# Minibinder design against the biotin carboxyl carrier protein

A loop methionine, next to the lysine that carries biotin, marks this site on the biotin carboxyl carrier protein subunit of bacterial acetyl-CoA carboxylase. All structures and binding effects described here are computed, not measured.

Target sequence: MDLKSPAVGKVLRVNVEVGAQVARGEEIMVIESMKVEIPIKSTTAGRIRELRVKAGDQVQRNVVLVVIEN

Starting minibinder, 83 residues: SELREAYVRLLNEFIDRFRRAVEKGASPEELRKILSNFYREFINLVEAFAENGEVSEEEIDALFEQAEEILKKFLRKILGIDD

Co-folded model of the target and the binder:
């Protein structure tokens, strides 16, 4: 399952590592869009398979941020 | 559209909250929090409708453009309070 950015912004922090188990609703990372911090939460329980971005990265809306294996 | 109707309701609620806060003498920081909450609620609204697949990317892009212009306009109002 791909977790995508809901808005154009910059990744401020990533709270998880590849291989971590996450719950539905768990905050995976935070982006900044229009000077507002937007938390990115998992939509499913699962294991982090891939992180496609890191802190400091600029992202467009709909870019895949994280791949979650369930 | 249902998304546009929901957005208009959200926008009107934000404008009312912002105006009331100004009338009560809210600080620039408090006004920025109201603005930030509006943008977060807007993003959540768009995500909910996009997940249903009933809204075009063109409509979503247009609403983001409008919401970003609203944010810019109200940020300028907050800065103008610094007189």
């Amino acid at each position: 399952m791909d977790l995508k950015s809901p808005a154009v912004g910059k990744v401020l922090r990533v709270n998880v590592e590849v291989g971590a188990q996450v719950a539905r609703g768990e905050e995976i990372m935070v982006i900044e869009s229009m000077k507002v911090e937007i938390p990115i939460k998992s939509t499913t329980a699962g294991r982090i398979r891939e992180l496609r971005v890191k802190a400091g990265d600029q992202v467009q809306r709909n870019v895949v941020l994280v791949v979650i294996e369930n | 559209s249902e998304l546009r109707e929901a957005y208009v309701r959200l926008l009107n609620e934000f404008i009312d909250r912002f105006r009331r806060a100004v009338e009560k003498g809210a600080s620039p920081e408090e006004l920025r929090k109201i603005l930030s909450n509006f943008y977060r609620e807007f993003i959540n609204l768009v995500e909910a409708f996009a997940e249903n697949g009933e809204v075009s990317e063109e409509e979503i892009d247009a609403l983001f453009e409008q919401a970003e212009e609203i944010l810019k306009k109200f940020l300028r109002k907050i800065l103008g309070i610094d007189d």

Binder helix 2 lies against target Pro6 and the strand bearing target Val36, Glu37 and Ile38. Helix 3 runs from target Arg61, in another loop, to the methionine, target Met34. Below, residues belong to the binder unless labelled as the target's. Each trial mutates the reference, meaning the best design so far.

1. Arg40Tyr/Asp61Glu is predicted to bind far more weakly than the starting design. On helix 2, Arg40 rests against target Val36 and hydrogen-bonds to the backbone of target Glu37, whereas tyrosine holds no lasting contact. On helix 3, position 61 loses only a glancing touch on target Arg61, so the missing arginine is the likelier cause.

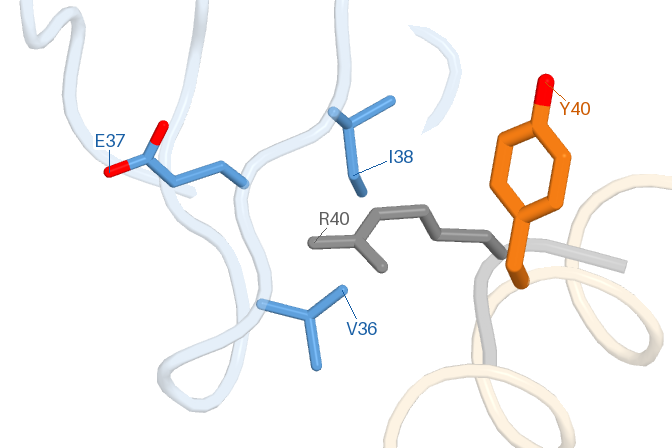
Arg40Tyr beside target Val36, Glu37 and Ile38, with the old side chain gray, the new one orange and target residues blue. Each close-up shows one of several predicted models, with close polar atoms joined by dashes; some don't hold up in repeat predictions, and the text doesn't count them.

2. Phe64Leu/Glu68Asp is predicted to be strongly deleterious. In the reference, these helix 3 residues meet different loops: Phe64 covers target Ala7 and Arg61, and Glu68 leans on target Met34. Smaller side chains may fall short of those surfaces, but the variant cannot be placed reliably.

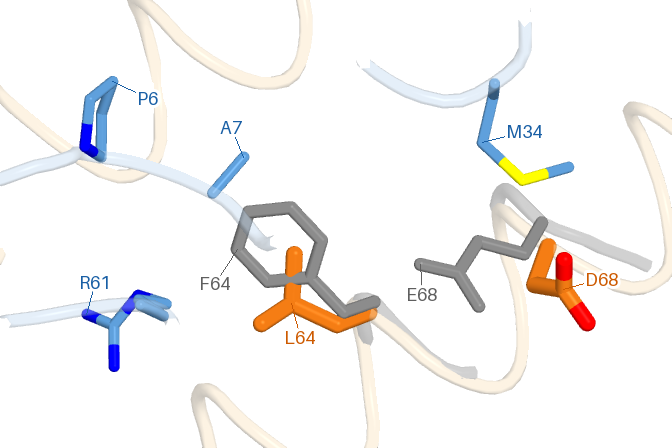
Phe64Leu/Glu68Asp overlaid on the reference pose, with target Pro6, Ala7, Met34 and Arg61.

3. With Arg40Gly/Glu57Asp, predicted binding is much weaker. Glycine removes the side chain that reaches the target strand, and aspartate shortens the helix 3 acid that forms a salt bridge with target Arg61. Either could matter, and no dependable pose emerges to distinguish them.

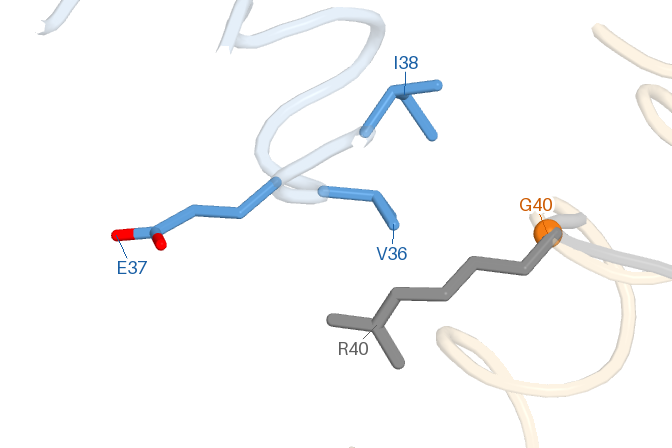
Arg40Gly overlaid on the reference pose, with target Val36, Glu37 and Ile38.

4. Arg40Met/Leu71Val is predicted to diminish binding. Met40 lies against target Val36 and Ile38 but cannot donate arginine's hydrogen bond, while Val71 on helix 3 still meets target Met34. Nonpolar contact alone may be insufficient at position 40, although the smaller valine could also contribute.

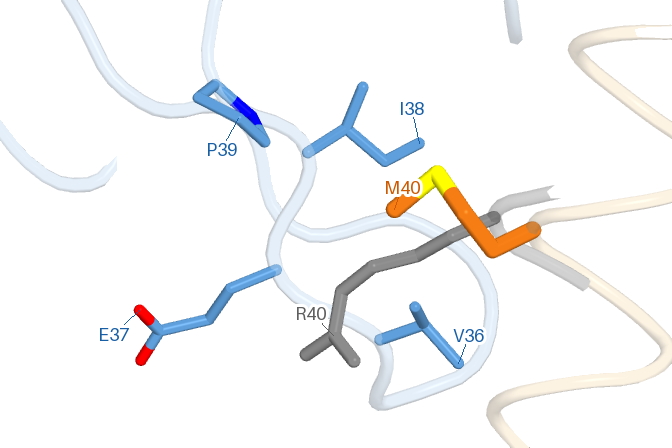
Arg40Met beside target Val36, Glu37, Ile38 and Pro39.

5. Leu3Met/Leu75Gln is predicted to bind more tightly and replaces the starting design as the reference. Leu75 on helix 3 has no persistent partner on the target, but the glutamine amide hydrogen-bonds to the backbone of target Met34. That bond plausibly explains the gain, since position 3 on helix 1 stays out of the interface, though neither mutation is tested alone.

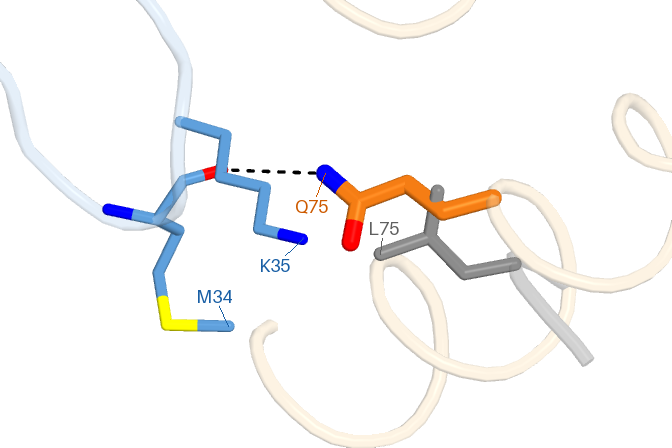
Leu75Gln beside target Met34 and Lys35.

6. Glu47Gln/Ile60Val is predicted to be neutral and is not kept. Position 47 on helix 2 still contacts target Pro6, and position 60 on helix 3 still contacts target Arg61. Asp61 gains a salt bridge to that arginine, with no net benefit.

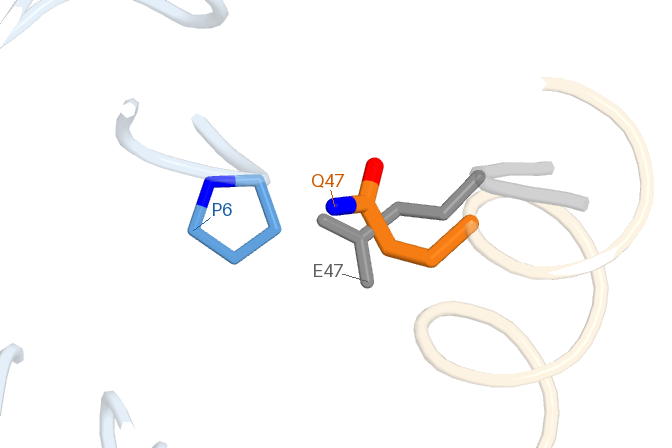
Glu47Gln beside target Pro6.

7. Ser36Gly/Glu47Gln is predicted to boost binding, and both mutations join the reference. Glycine on helix 2 gives up most of serine's contact with target Val36, while Gln47 sits against target Pro6 as glutamate does. The neutral result with Gln47 in trial 6 points tentatively to Gly36, but the contacts do not explain the gain.

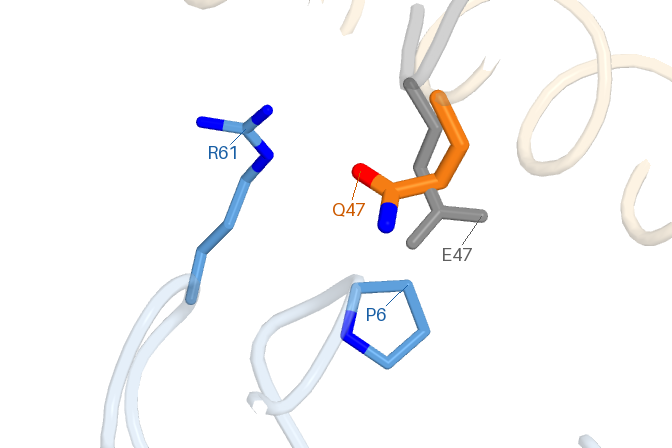
Glu47Gln with target Pro6 and Arg61.

8. Lys72Glu/Lys77Phe leaves predicted binding about the same, so the reference stands. On helix 3, position 72 touches target Met34 with either charge, suggesting that the contact relies on the side chain's carbon atoms. Neither residue at position 77 engages the target.

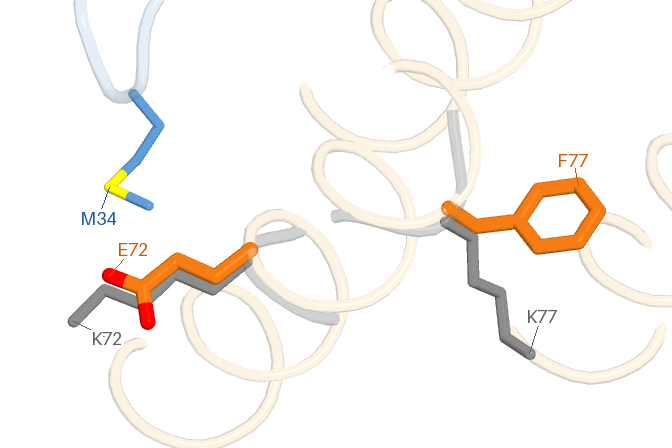
Lys72Glu/Lys77Phe with target Met34.

9. Lys33Arg/Ala50Glu is predicted to make little difference and is set aside. On helix 2, position 33 remains out of contact. Ala50 only grazes target Arg61, whereas Glu50 forms a salt bridge with it and a hydrogen bond with target Asn62. Ile60 meanwhile loses its contact with that arginine, which may cancel the benefit.

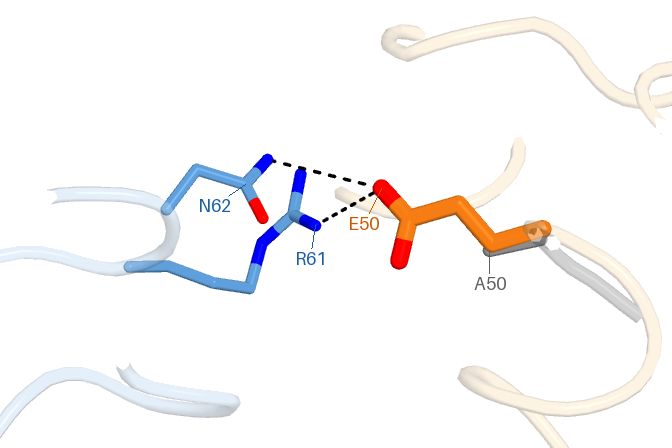
Ala50Glu beside target Arg61 and Asn62.

10. Arg40Ser/Glu68Tyr is far less likely to bind, by the model. Its placement is uncertain, but serine is probably too short to reproduce arginine's bond to the target Glu37 backbone. The bulky tyrosine may also fit poorly beside target Met34.

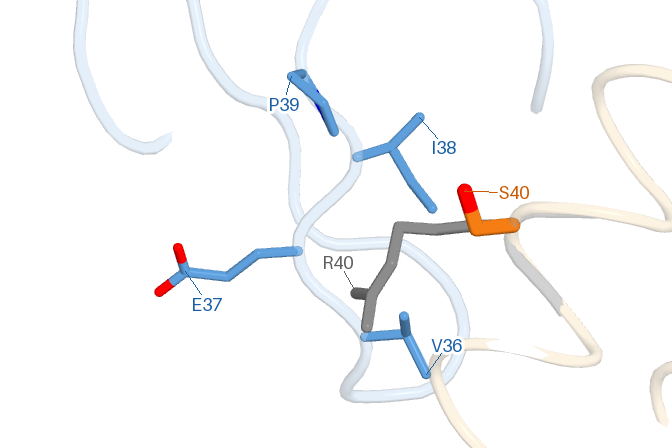
Arg40Ser overlaid on the reference pose, with target Val36, Glu37, Ile38 and Pro39.

11. For Lys24Ala/Glu68Asn, predicted binding is essentially unchanged, and neither mutation is retained. Position 24 on helix 1 lies outside the interface. Asn68 preserves the contact with target Met34, so a negative charge seems unnecessary there. Tyr39 on helix 2 slips off target Ile38 at no evident cost.

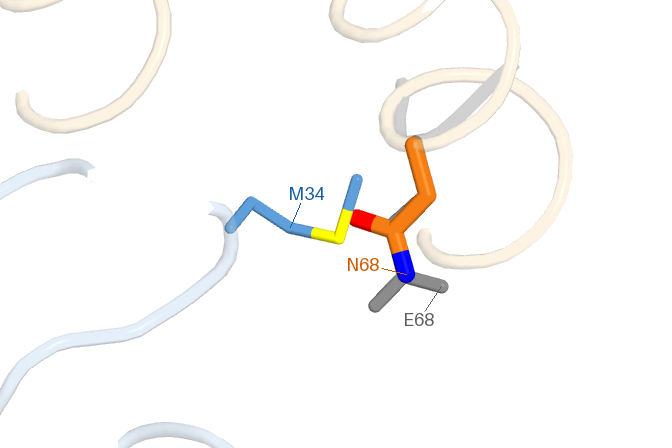
Glu68Asn beside target Met34.

12. Glu57Gln/Gln75Ile is predicted to bind much more weakly. Uncharged Gln57 loses the salt bridge and merely brushes target Arg61 and Asn62, while Ile75 cannot make the hydrogen bond to target Met34. Ile60 also leaves target Arg61, and Phe64 leaves target Ala7. Removing polar anchors at both ends probably loosens helix 3, and a new salt bridge from Asp61 to target Arg61 does not compensate.

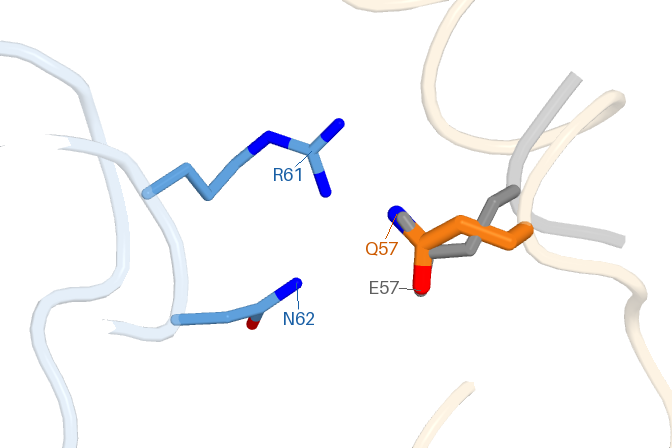
Glu57Gln beside target Arg61 and Asn62.

13. Tyr39Arg/Glu68Ser is predicted to diminish binding sharply. In the reference, Tyr39 hydrogen-bonds to target Ser33 and nestles among target Ser33, Met34, Val36 and Ile38. The variant has no trustworthy pose, but a flexible, charged arginine seems ill suited to this largely nonpolar patch. Ser68 may also offer target Met34 too little surface.

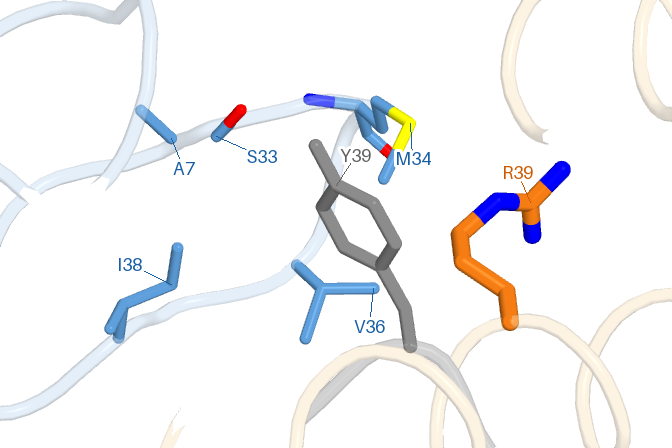
Tyr39Arg overlaid on the reference pose, with target Ala7, Ser33, Met34, Val36 and Ile38.

14. Glu68Asn/Lys72Glu is predicted to be neutral, leaving the reference in place. Both new side chains maintain contact with target Met34, and Tyr39 again parts from target Ile38. This agrees with trials 8 and 11, where each mutation appears with a different partner.

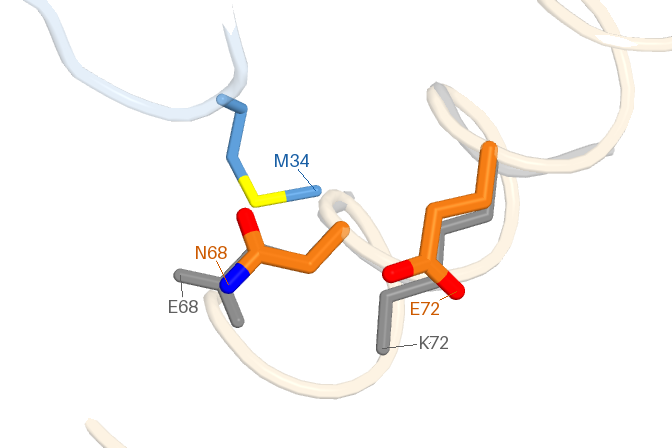
Glu68Asn/Lys72Glu beside target Met34.

15. Ile60Val/Glu68His is about as likely to bind as the reference, by the model, and is not adopted. Val60 stays against target Arg61 and His68 against target Met34. As in trial 6, valine is accompanied by a salt bridge from Asp61 to target Arg61, without an overall gain.

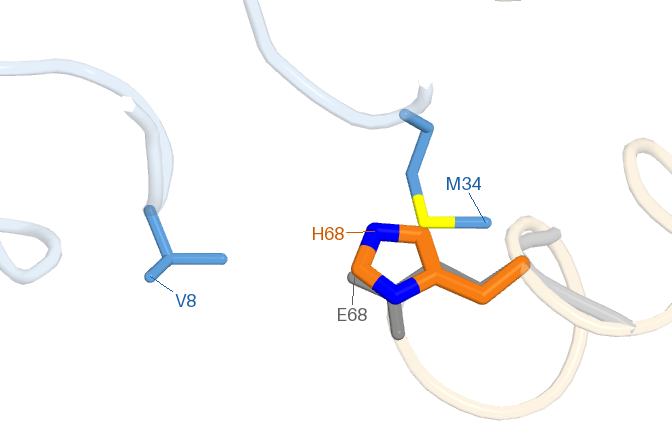
Glu68His with target Val8 and Met34.

16. Glu68Arg/Gln75Met is predicted to be deleterious. Arg68 still lies against target Met34, but Met75 forfeits the hydrogen bond to that residue's backbone. Since position 68 tolerates asparagine and histidine, the lost bond is the more probable cause, though a penalty from arginine is not excluded.

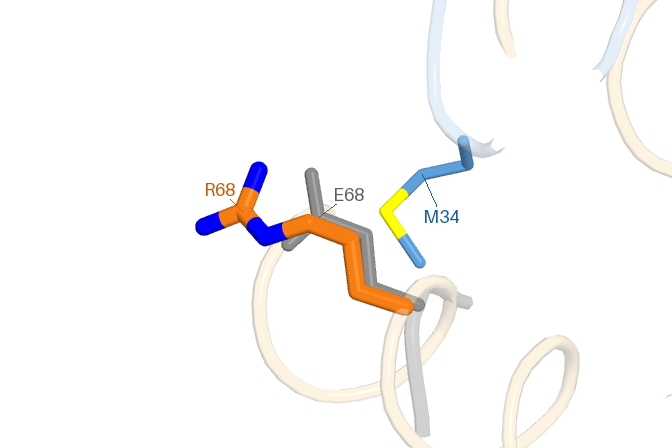
Glu68Arg beside target Met34.

The best design overall comes from trial 7 and carries Leu3Met/Ser36Gly/Glu47Gln/Leu75Gln. It is predicted to bind far more tightly than the starting design, and its interface is modelled with confidence.

Final sequence: SEMREAYVRLLNEFIDRFRRAVEKGASPEELRKILGNFYREFINLVQAFAENGEVSEEEIDALFEQAEEILKKFQRKILGIDD

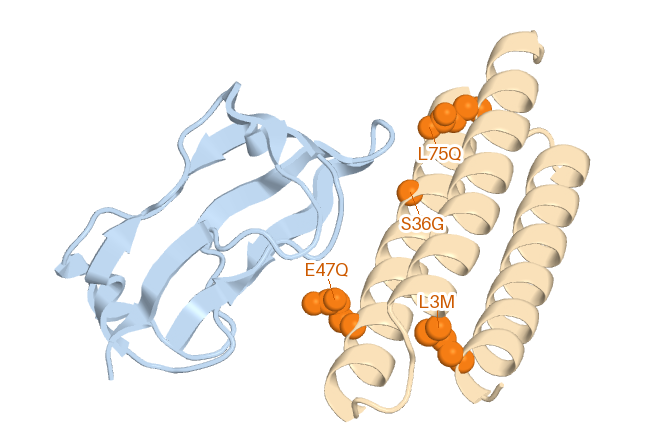
The final complex, with the target pale blue, the binder pale orange and side chains that differ from the start shown as orange spheres.

The predictions favor a binder that combines nonpolar packing with hydrogen bonds to the target's backbone, although paired mutations make each position's role an inference. On helix 2, they favor an aromatic ring with a hydroxyl at position 39, against target Ser33 and its nonpolar neighbors, and arginine at 40 to reach the target Glu37 backbone. Ile43, never varied, covers target Pro6 and Ile38. Gly36 with Gln47 is preferred for reasons that remain unclear.

On helix 3, the predictions favor glutamate at 57 for target Arg61, phenylalanine at 64 over target Ala7 and Arg61, and glutamine at 75 for the target Met34 backbone. Positions 68, 71 and 72 surround that methionine, with 68 and 72 accepting some changes of charge. Extra salt bridges to target Arg61 bring no predicted net gain. The changes to avoid, by the model, are replacing Tyr39 or Arg40, shrinking Phe64, shortening or neutralizing Glu57, and putting a nonpolar side chain at 75.